User: The target is Type VII secretion system protein EssD-like domain-containing protein.

Target sequence: MDDRNRTRRISGEITLNPDQGRSRTAQLAAGGSDRRKSDHGGHYIARRFNGPKEAFNHFAQDSSFNRTDYAKLENEWERAKREKKQVRIKIVPKFEGNSQRPSGLNVVFWIDGIKGGEKFPNEPKGKRDAK

Starting nanobody, numbered sequentially along its chain: QVQLQESGGGLVQPGGSLRLSCAASGRTLSTYNVSWFRQAPGKEREFVATATRNGGFTFYADSVQGRFTVSRDNAKNTVYLQMNSLKPEDTAVYYCAILAPGSGGGYERYWGQGTQVTVSS

In silico complex, binder last:
Amino acid sequence: MDDRNRTRRISGEITLNPDQGRSRTAQLAAGGSDRRKSDHGGHYIARRFNGPKEAFNHFAQDSSFNRTDYAKLENEWERAKREKKQVRIKIVPKFEGNSQRPSGLNVVFWIDGIKGGEKFPNEPKGKRDAK
Amino acid sequence: QVQLQESGGGLVQPGGSLRLSCAASGRTLSTYNVSWFRQAPGKEREFVATATRNGGFTFYADSVQGRFTVSRDNAKNTVYLQMNSLKPEDTAVYYCAILAPGSGGGYERYWGQGTQVTVSS
Repeated sequence: MDDRNRTRRISGEITLNPDQGRSRTAQLAAGGSDRRKSDHGGHYIARRFNGPKEAFNHFAQDSSFNRTDYAKLENEWERAKREKKQVRIKIVPKFEGNSQRPSGLNVVFWIDGIKGGEKFPNEPKGKRDAK
Repeated sequence: QVQLQESGGGLVQPGGSLRLSCAASGRTLSTYNVSWFRQAPGKEREFVATATRNGGFTFYADSVQGRFTVSRDNAKNTVYLQMNSLKPEDTAVYYCAILAPGSGGGYERYWGQGTQVTVSS
């Protein structure tokens, strides 16, 4: 049985979405058997950026992930789009072994061609190590 | 109502390439995310790649990253899957699909009929 059907690369250009409907089934299923009890069914690409409702756009997300610099970065992307700037991004989820739960996200982005990037751990706040 | 039709499958040697097409009638694909899935004999249907509506994002599964490319031609109402560096493990029936409102008011997944890809020496 092939157990490696996980999203490995997401890339594209941000657009804003007024319709933010969600799929409860896809959110509950994120991470499969590797999901932790306290995880949320998060989106790789937020619904406000036209992220799909489908399973391939979801990951088992640590409950504290939305309080990270990643959430601040997403807000910066939205602001840039409202200012009519071009925002392109690439997300590469990182995994340990055959887990369907990413250990973190490697994110690269361009705002009007100016490149940025950062690695975002997917671990409880007290376990995140800057090294 | 939407109808999806895949084409471009065939027999190819390892390391070879194929381009699959997903053509639609009844609806404009540019307003939908179009996904490719595949199913090998005896296995569950698995995600391959998605081109989101209006060309915003592409998503790729681990098994195909770096070898497959999804793209759109909105003038032809068609989405493509370019498959390079093909391996025997890529042997499967390939389906395109969209998620769209159904006649009953909820969202339904609409599938094409599939196209066979066989990678064999």

None of these binders has been made or tested; all structures and binding effects are predictions.

What does p.Asn33Leu/p.Ser35Met/p.Phe57Asn/p.Arg109Asn in the binder do to affinity for the target?

Expert: It sharply reduces predicted affinity. In the starting baseline, binder Phe57 in CDR2 lies against target residues Ser11 through Ile14, Ile45 and Ile89, while binder Arg109 forms a salt bridge with target Glu54. The variant has no reliable pose. Losing the ring and the charge could both hurt, but no substitution is isolated.

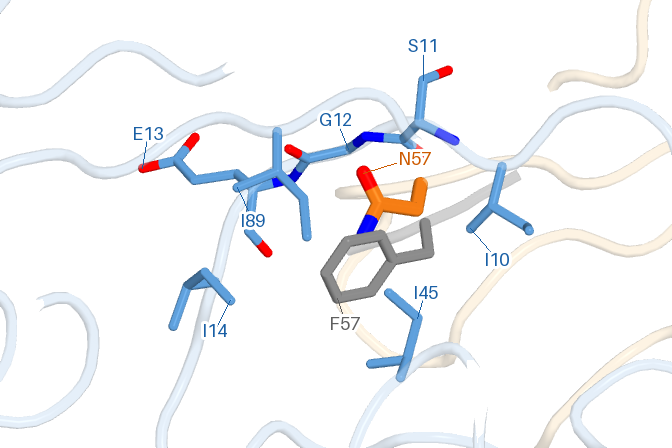
p.Phe57Asn overlaid on the baseline pose, with the old side chain gray, the new one orange, and target residues including Ile45 and Ile89 blue. Throughout, dashed lines are the polar contacts of just the one model drawn; the text goes by what most predictions agree on, which may be fewer bonds.

User: Does p.Gly56Asn/p.Tyr107Trp leave binding better or worse than the baseline?

Expert: Worse, by prediction. Binder Asn56 keeps glycine's backbone hydrogen bond to target Glu13 and adds bonds to that residue's backbone and target Thr15. Binder position 107 in CDR3 has no steady contact either way. These contacts do not explain the decline.

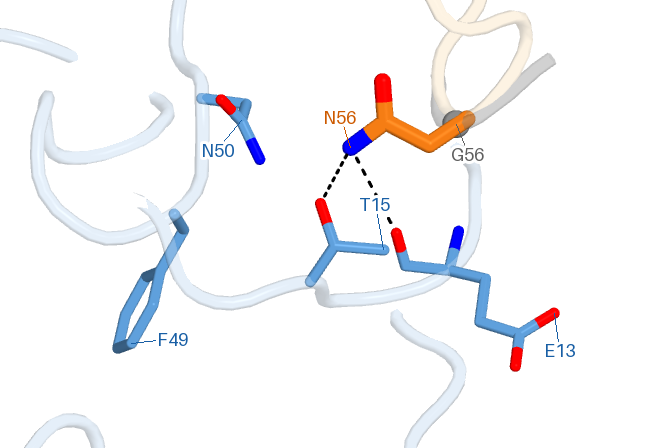
p.Gly56Asn with target Glu13, Thr15, Phe49 and Asn50.

User: Report the expected outcome of p.Asn33Asp/p.Thr52Ser/p.Phe57Tyr/p.Phe59Met.

Expert: Binding is likely much impaired. Binder Asn33, Thr52 and Phe59 all meet target Pro52 in the baseline, and that phenylalanine also reaches target Ile10, Phe56 and Asn57. The variant cannot be placed confidently, so disruption of this largely nonpolar cluster is only an inference.

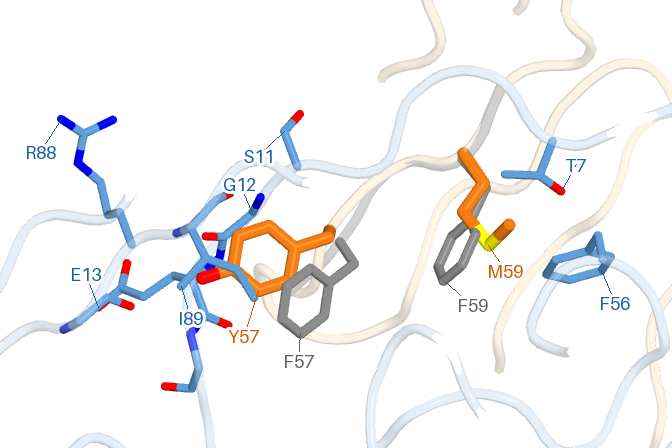
p.Phe57Tyr/p.Phe59Met overlaid on the baseline pose, with target residues including Gly12, Phe56 and Ile89.

User: How does p.Phe57Leu/p.Thr58Phe/p.Ala100Asp/p.Tyr107Arg alter the interaction?

Expert: The predicted interaction is enhanced, and this variant becomes the baseline. Binder Leu57 stays hydrophobic and retains target Gly12, Glu13, Ile45 and Ile89, giving up target Ser11 and Ile14. Binder Phe58 loses threonine's side-chain hydrogen bond to target Ser11 but keeps the backbone one. Binder Asp100 and Arg107 make no steady contact, so the source of the gain is unclear.

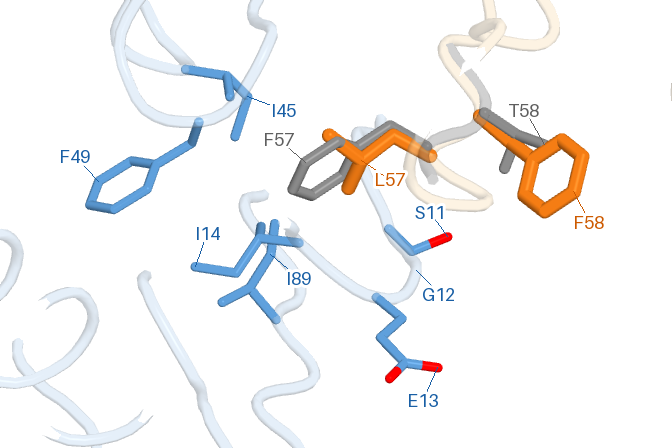
p.Phe57Leu/p.Thr58Phe with target residues including Ser11, Gly12, Ile45 and Ile89.

User: Judge p.Gly56Leu/p.Leu57Val/p.Phe58Ile/p.Phe59Asp: does binding drop?

Expert: Yes, predicted binding drops steeply. Four consecutive CDR2 residues change, and no trustworthy pose emerges. Binder Phe59 normally sits among target Ile10, Ile45, Pro52 and Phe56, where burying a charged aspartate would plausibly be costly.

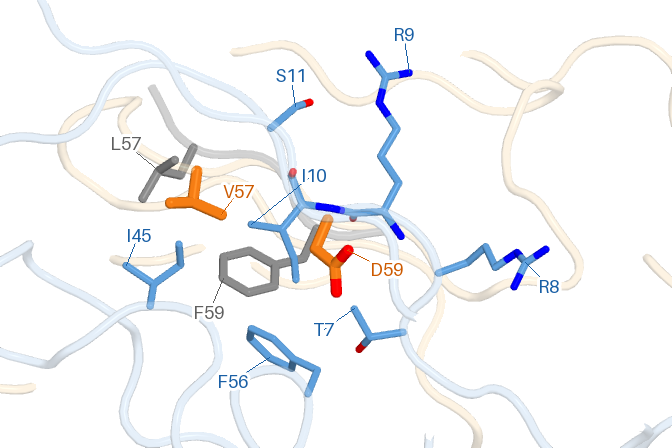
p.Leu57Val/p.Phe59Asp overlaid on the baseline pose, with target residues including Ile10, Ile45 and Phe56.

User: Is p.Asn33Asp/p.Thr50Tyr/p.Gly55Glu/p.Arg109His deleterious to binding?

Expert: Yes, it is predicted to be severely deleterious. Binder Tyr50 rests on target Pro52, whereas threonine meets target Phe56, and binder His109 loses the salt bridge to target Glu54. Neither new acidic residue finds a steady partner. The pose shifts, perhaps to accommodate the bulky tyrosine, and binder framework residues Glu46 and Gln65 lose contact with target Asn5 and Arg9, respectively.

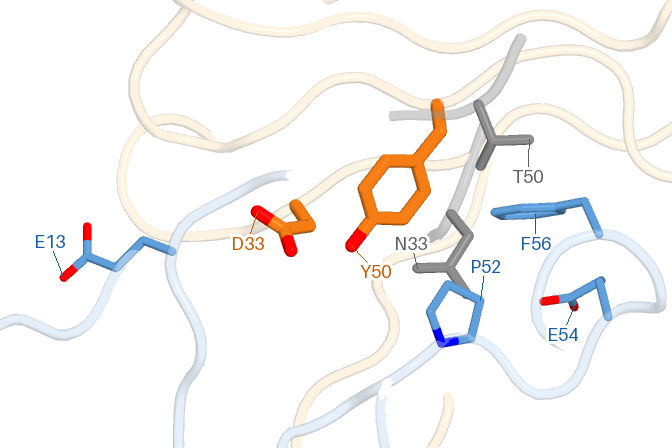
p.Asn33Asp/p.Thr50Tyr with target Glu13, Pro52, Glu54 and Phe56.

User: What does p.Asn54Arg/p.Gly55Arg/p.Phe58Thr/p.Arg107Trp do to affinity?

Expert: It greatly reduces computed affinity. In the baseline, binder Asn54 leans on target Asn50, and binder Gly55 grazes target Thr15. Two adjacent arginines might crowd this part of CDR2, though the variant's placement is too uncertain to tell.

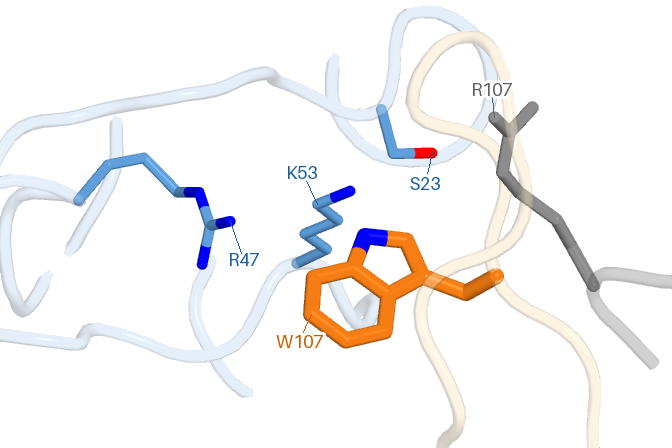
p.Arg107Trp overlaid on the baseline pose, with target Ser23, Arg47 and Lys53.

User: Tell me whether p.Thr50Gly/p.Asn54Tyr/p.Gly55Thr/p.Phe58Thr binds better or worse than the baseline.

Expert: Far worse, as modelled, and without a dependable pose. Glycine at binder position 50 removes the side chain touching target Phe56, while larger residues at binder positions 54 and 55 may strain the loop. Threonine at binder position 58 is compatible with the starting pose, making it a less obvious cause.

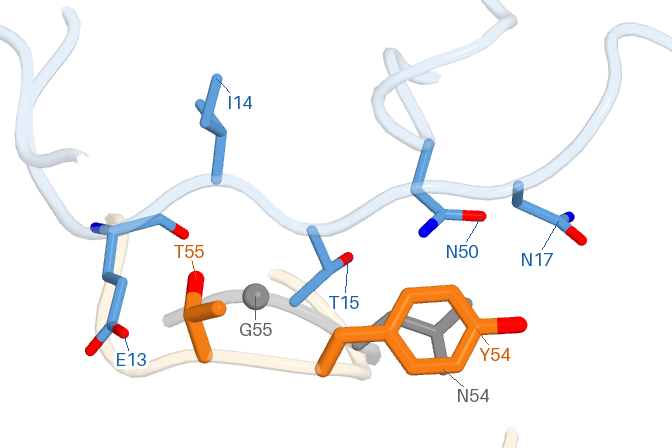
p.Asn54Tyr/p.Gly55Thr overlaid on the baseline pose, with target residues including Thr15 and Asn50.

User: What is the expected outcome of p.Thr31Glu/p.Asn33Thr/p.Asn54Arg/p.Phe58Thr?

Expert: Binding is likely heavily impaired. In the baseline CDR1, Thr31 has no steady contact and Asn33 only brushes target Pro52. Arginine may fit poorly where binder Asn54 meets target Asn50, but no reliable pose or isolated substitution confirms that.

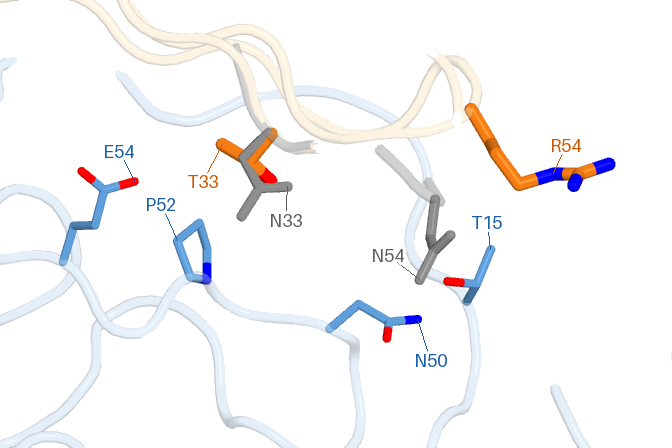
p.Asn33Thr/p.Asn54Arg overlaid on the baseline pose, with target Thr15, Asn50, Pro52 and Glu54.

User: State how p.Thr52Tyr/p.Leu57Phe/p.Phe58Val/p.Leu99Ile alters the interaction.

Expert: The modelled interaction is greatly diminished, and its geometry is uncertain. In the baseline, binder Thr52 touches target Pro52, and binder Leu99 touches target Glu54. Phenylalanine fits binder position 57 in the starting design, so the bulky tyrosine or the newly beta-branched residues are more plausible causes.

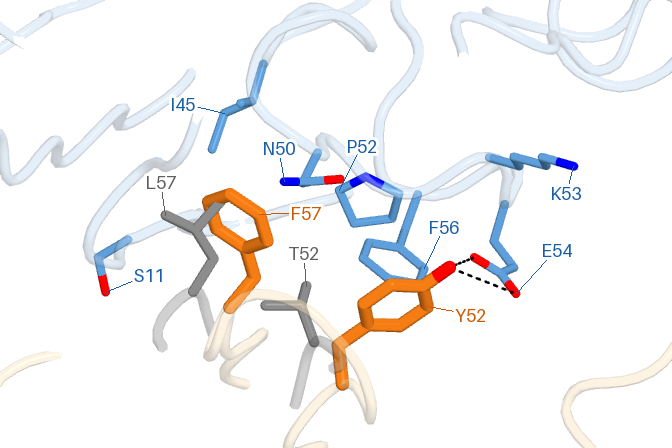
p.Thr52Tyr/p.Leu57Phe with target residues including Ser11, Ile45 and Pro52.

User: Judge p.Asn33His/p.Asn54Thr/p.Gly56His/p.Phe59Tyr: does binding drop?

Expert: Yes, it is predicted to drop. Binder His33 makes fuller contact with target Pro52, and binder Thr54 retains target Asn50. Binder His56 lies against target Glu13 and Thr15, with a backbone bond to the former. Binder Tyr59 gains a hydrogen bond to target Asn57 but loses target Ile45. Its hydroxyl may suit that nonpolar patch poorly, but the contacts alone do not explain the loss.

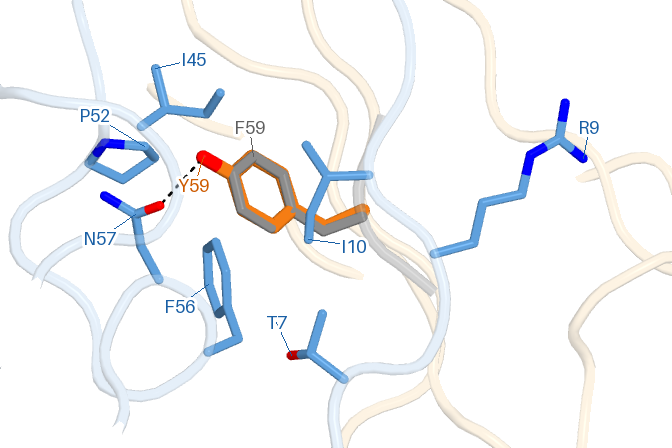
p.Phe59Tyr with target residues including Ile10, Ile45, Phe56 and Asn57.

User: Is p.Thr50Asn/p.Gly56Lys deleterious?

Expert: No, it is predicted to be advantageous, and both substitutions join the baseline. Where glycine only skims the surface, binder Lys56 lies along target Glu13 and Thr15, forming a salt bridge and a backbone hydrogen bond with the glutamate. Binder Asn50 keeps the contact with target Phe56. Nearby, binder Asn54 gains a hydrogen bond to target Thr15, while binder Leu57 loses target Glu13. Charge pairing is a plausible explanation, although the two substitutions are not separated.

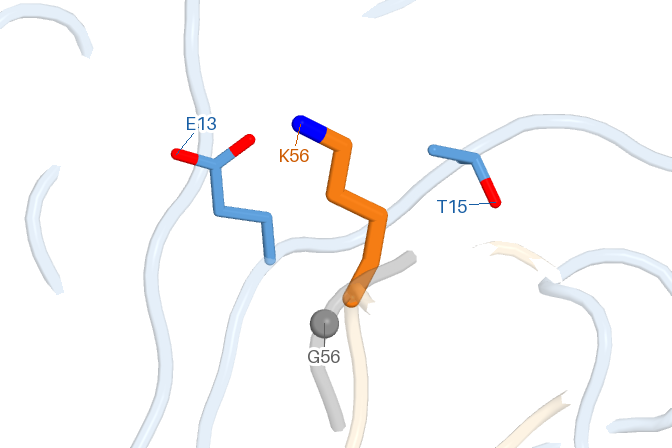
p.Gly56Lys with target Glu13 and Thr15.

User: What does p.Ser35Arg/p.Phe58Leu/p.Phe59Leu/p.Arg107Gly do to affinity?

Expert: It markedly reduces expected affinity and leaves no convincing pose. Leucine may underfill the hydrophobic site of binder Phe59, and arginine may be too large where binder Ser35 lightly touches target Glu54 and Phe56.

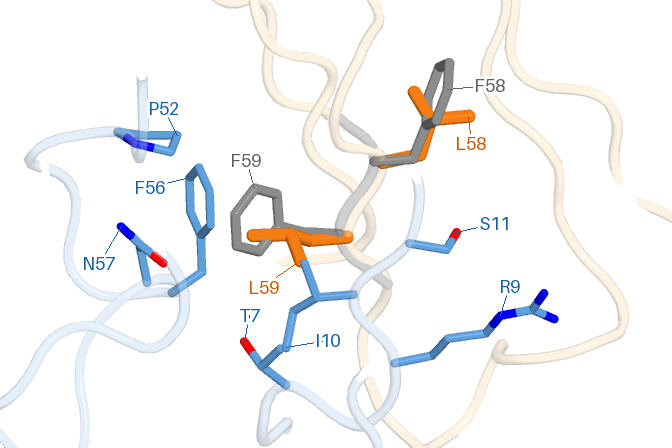
p.Phe58Leu/p.Phe59Leu overlaid on the baseline pose, with target residues including Ile10, Ser11 and Phe56.

User: Does p.Ser35Ile/p.Asn50Arg/p.Leu57Phe/p.Leu99Phe bind better or worse than the baseline?

Expert: Much worse, by prediction. Binder Arg50 still meets target Phe56 and binder Phe57 regains target Glu13, but binder Phe99 loses target Glu54 and binder Ile35 has no steady partner. The pose shifts: binder Asn33 and Thr52 gain contacts, while binder Phe47, Asn54 and Lys56 lose some. The added bulk may be displacing the nanobody.

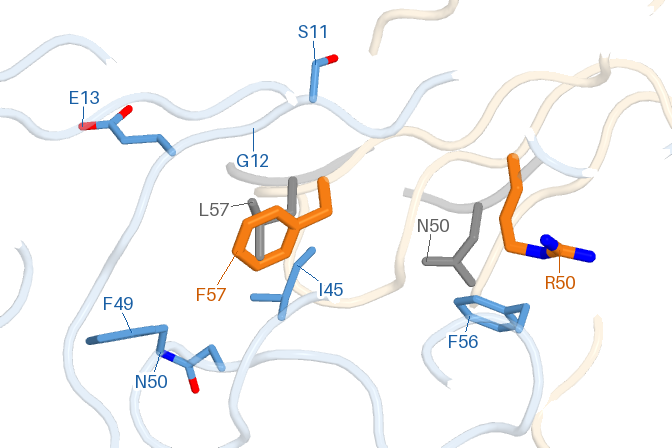
p.Asn50Arg/p.Leu57Phe with target residues including Glu13, Ile45 and Phe56.

User: Report the expected outcome of p.Ser35Ile/p.Asn50Tyr/p.Phe58Ser/p.Arg107Trp.

Expert: Binding is likely severely impaired, with no secure placement. Binder positions 35 and 50 both border target Phe56 in the baseline, so crowding is again possible. Binder Phe58 bonds through its backbone and binder Arg107 merely grazes target Lys53, leaving their roles unclear.

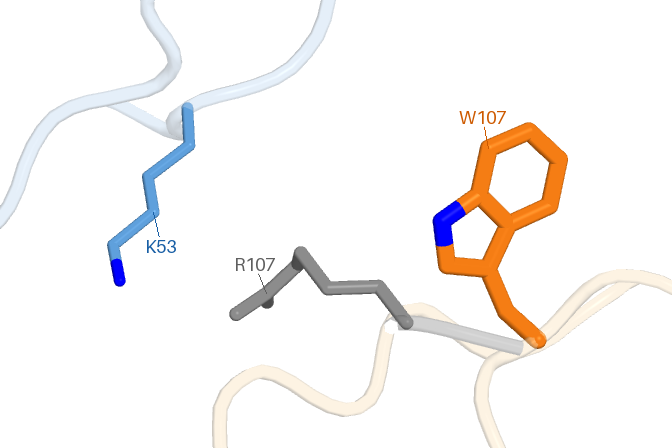
p.Arg107Trp overlaid on the baseline pose, with target Lys53.

User: Which design is best overall?

Expert: The baseline carrying p.Thr50Asn/p.Gly56Lys/p.Phe57Leu/p.Thr58Phe/p.Ala100Asp/p.Tyr107Arg. Its predicted binding is far better than the starting nanobody's, with moderate confidence in the interface.

Final sequence: QVQLQESGGGLVQPGGSLRLSCAASGRTLSTYNVSWFRQAPGKEREFVANATRNGKLFFYADSVQGRFTVSRDNAKNTVYLQMNSLKPEDTAVYYCAILDPGSGGGRERYWGQGTQVTVSS

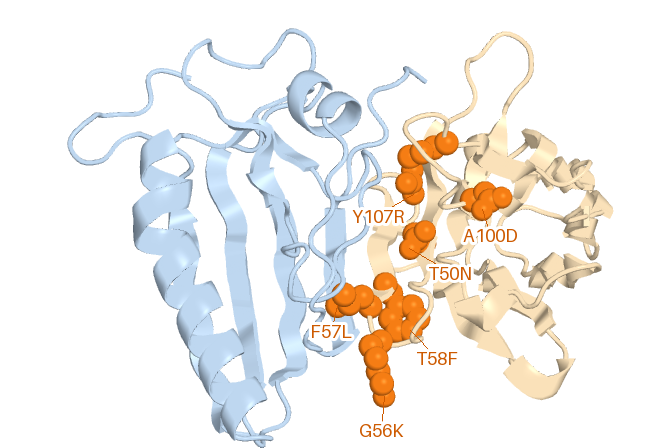
The final complex, with the target pale blue, the binder pale orange, and side chains that differ from the start as orange spheres.

User: What does this target want from a binder?

Expert: The predictions favor backbone pairing between binder positions 56, 58, 60 and 62 and the target stretch from Arg6 to Glu13. Complementary charges surround it: binder Lys56 with target Glu13, binder Asp62 with target Arg6 and Arg8, and binder Arg109 with target Glu54. Hydrophobic binder Phe47, Leu57 and Phe59 cover the patch formed by target Ile10, Ile45, Pro52 and Phe56.

They also favor compact polar residues at binder positions 35, 50, 52 and 54. Variants that put bulky residues there, or replace binder Gly55, Phe59 or Arg109, all fare worse. Those changes look best avoided, though each appears only alongside other substitutions.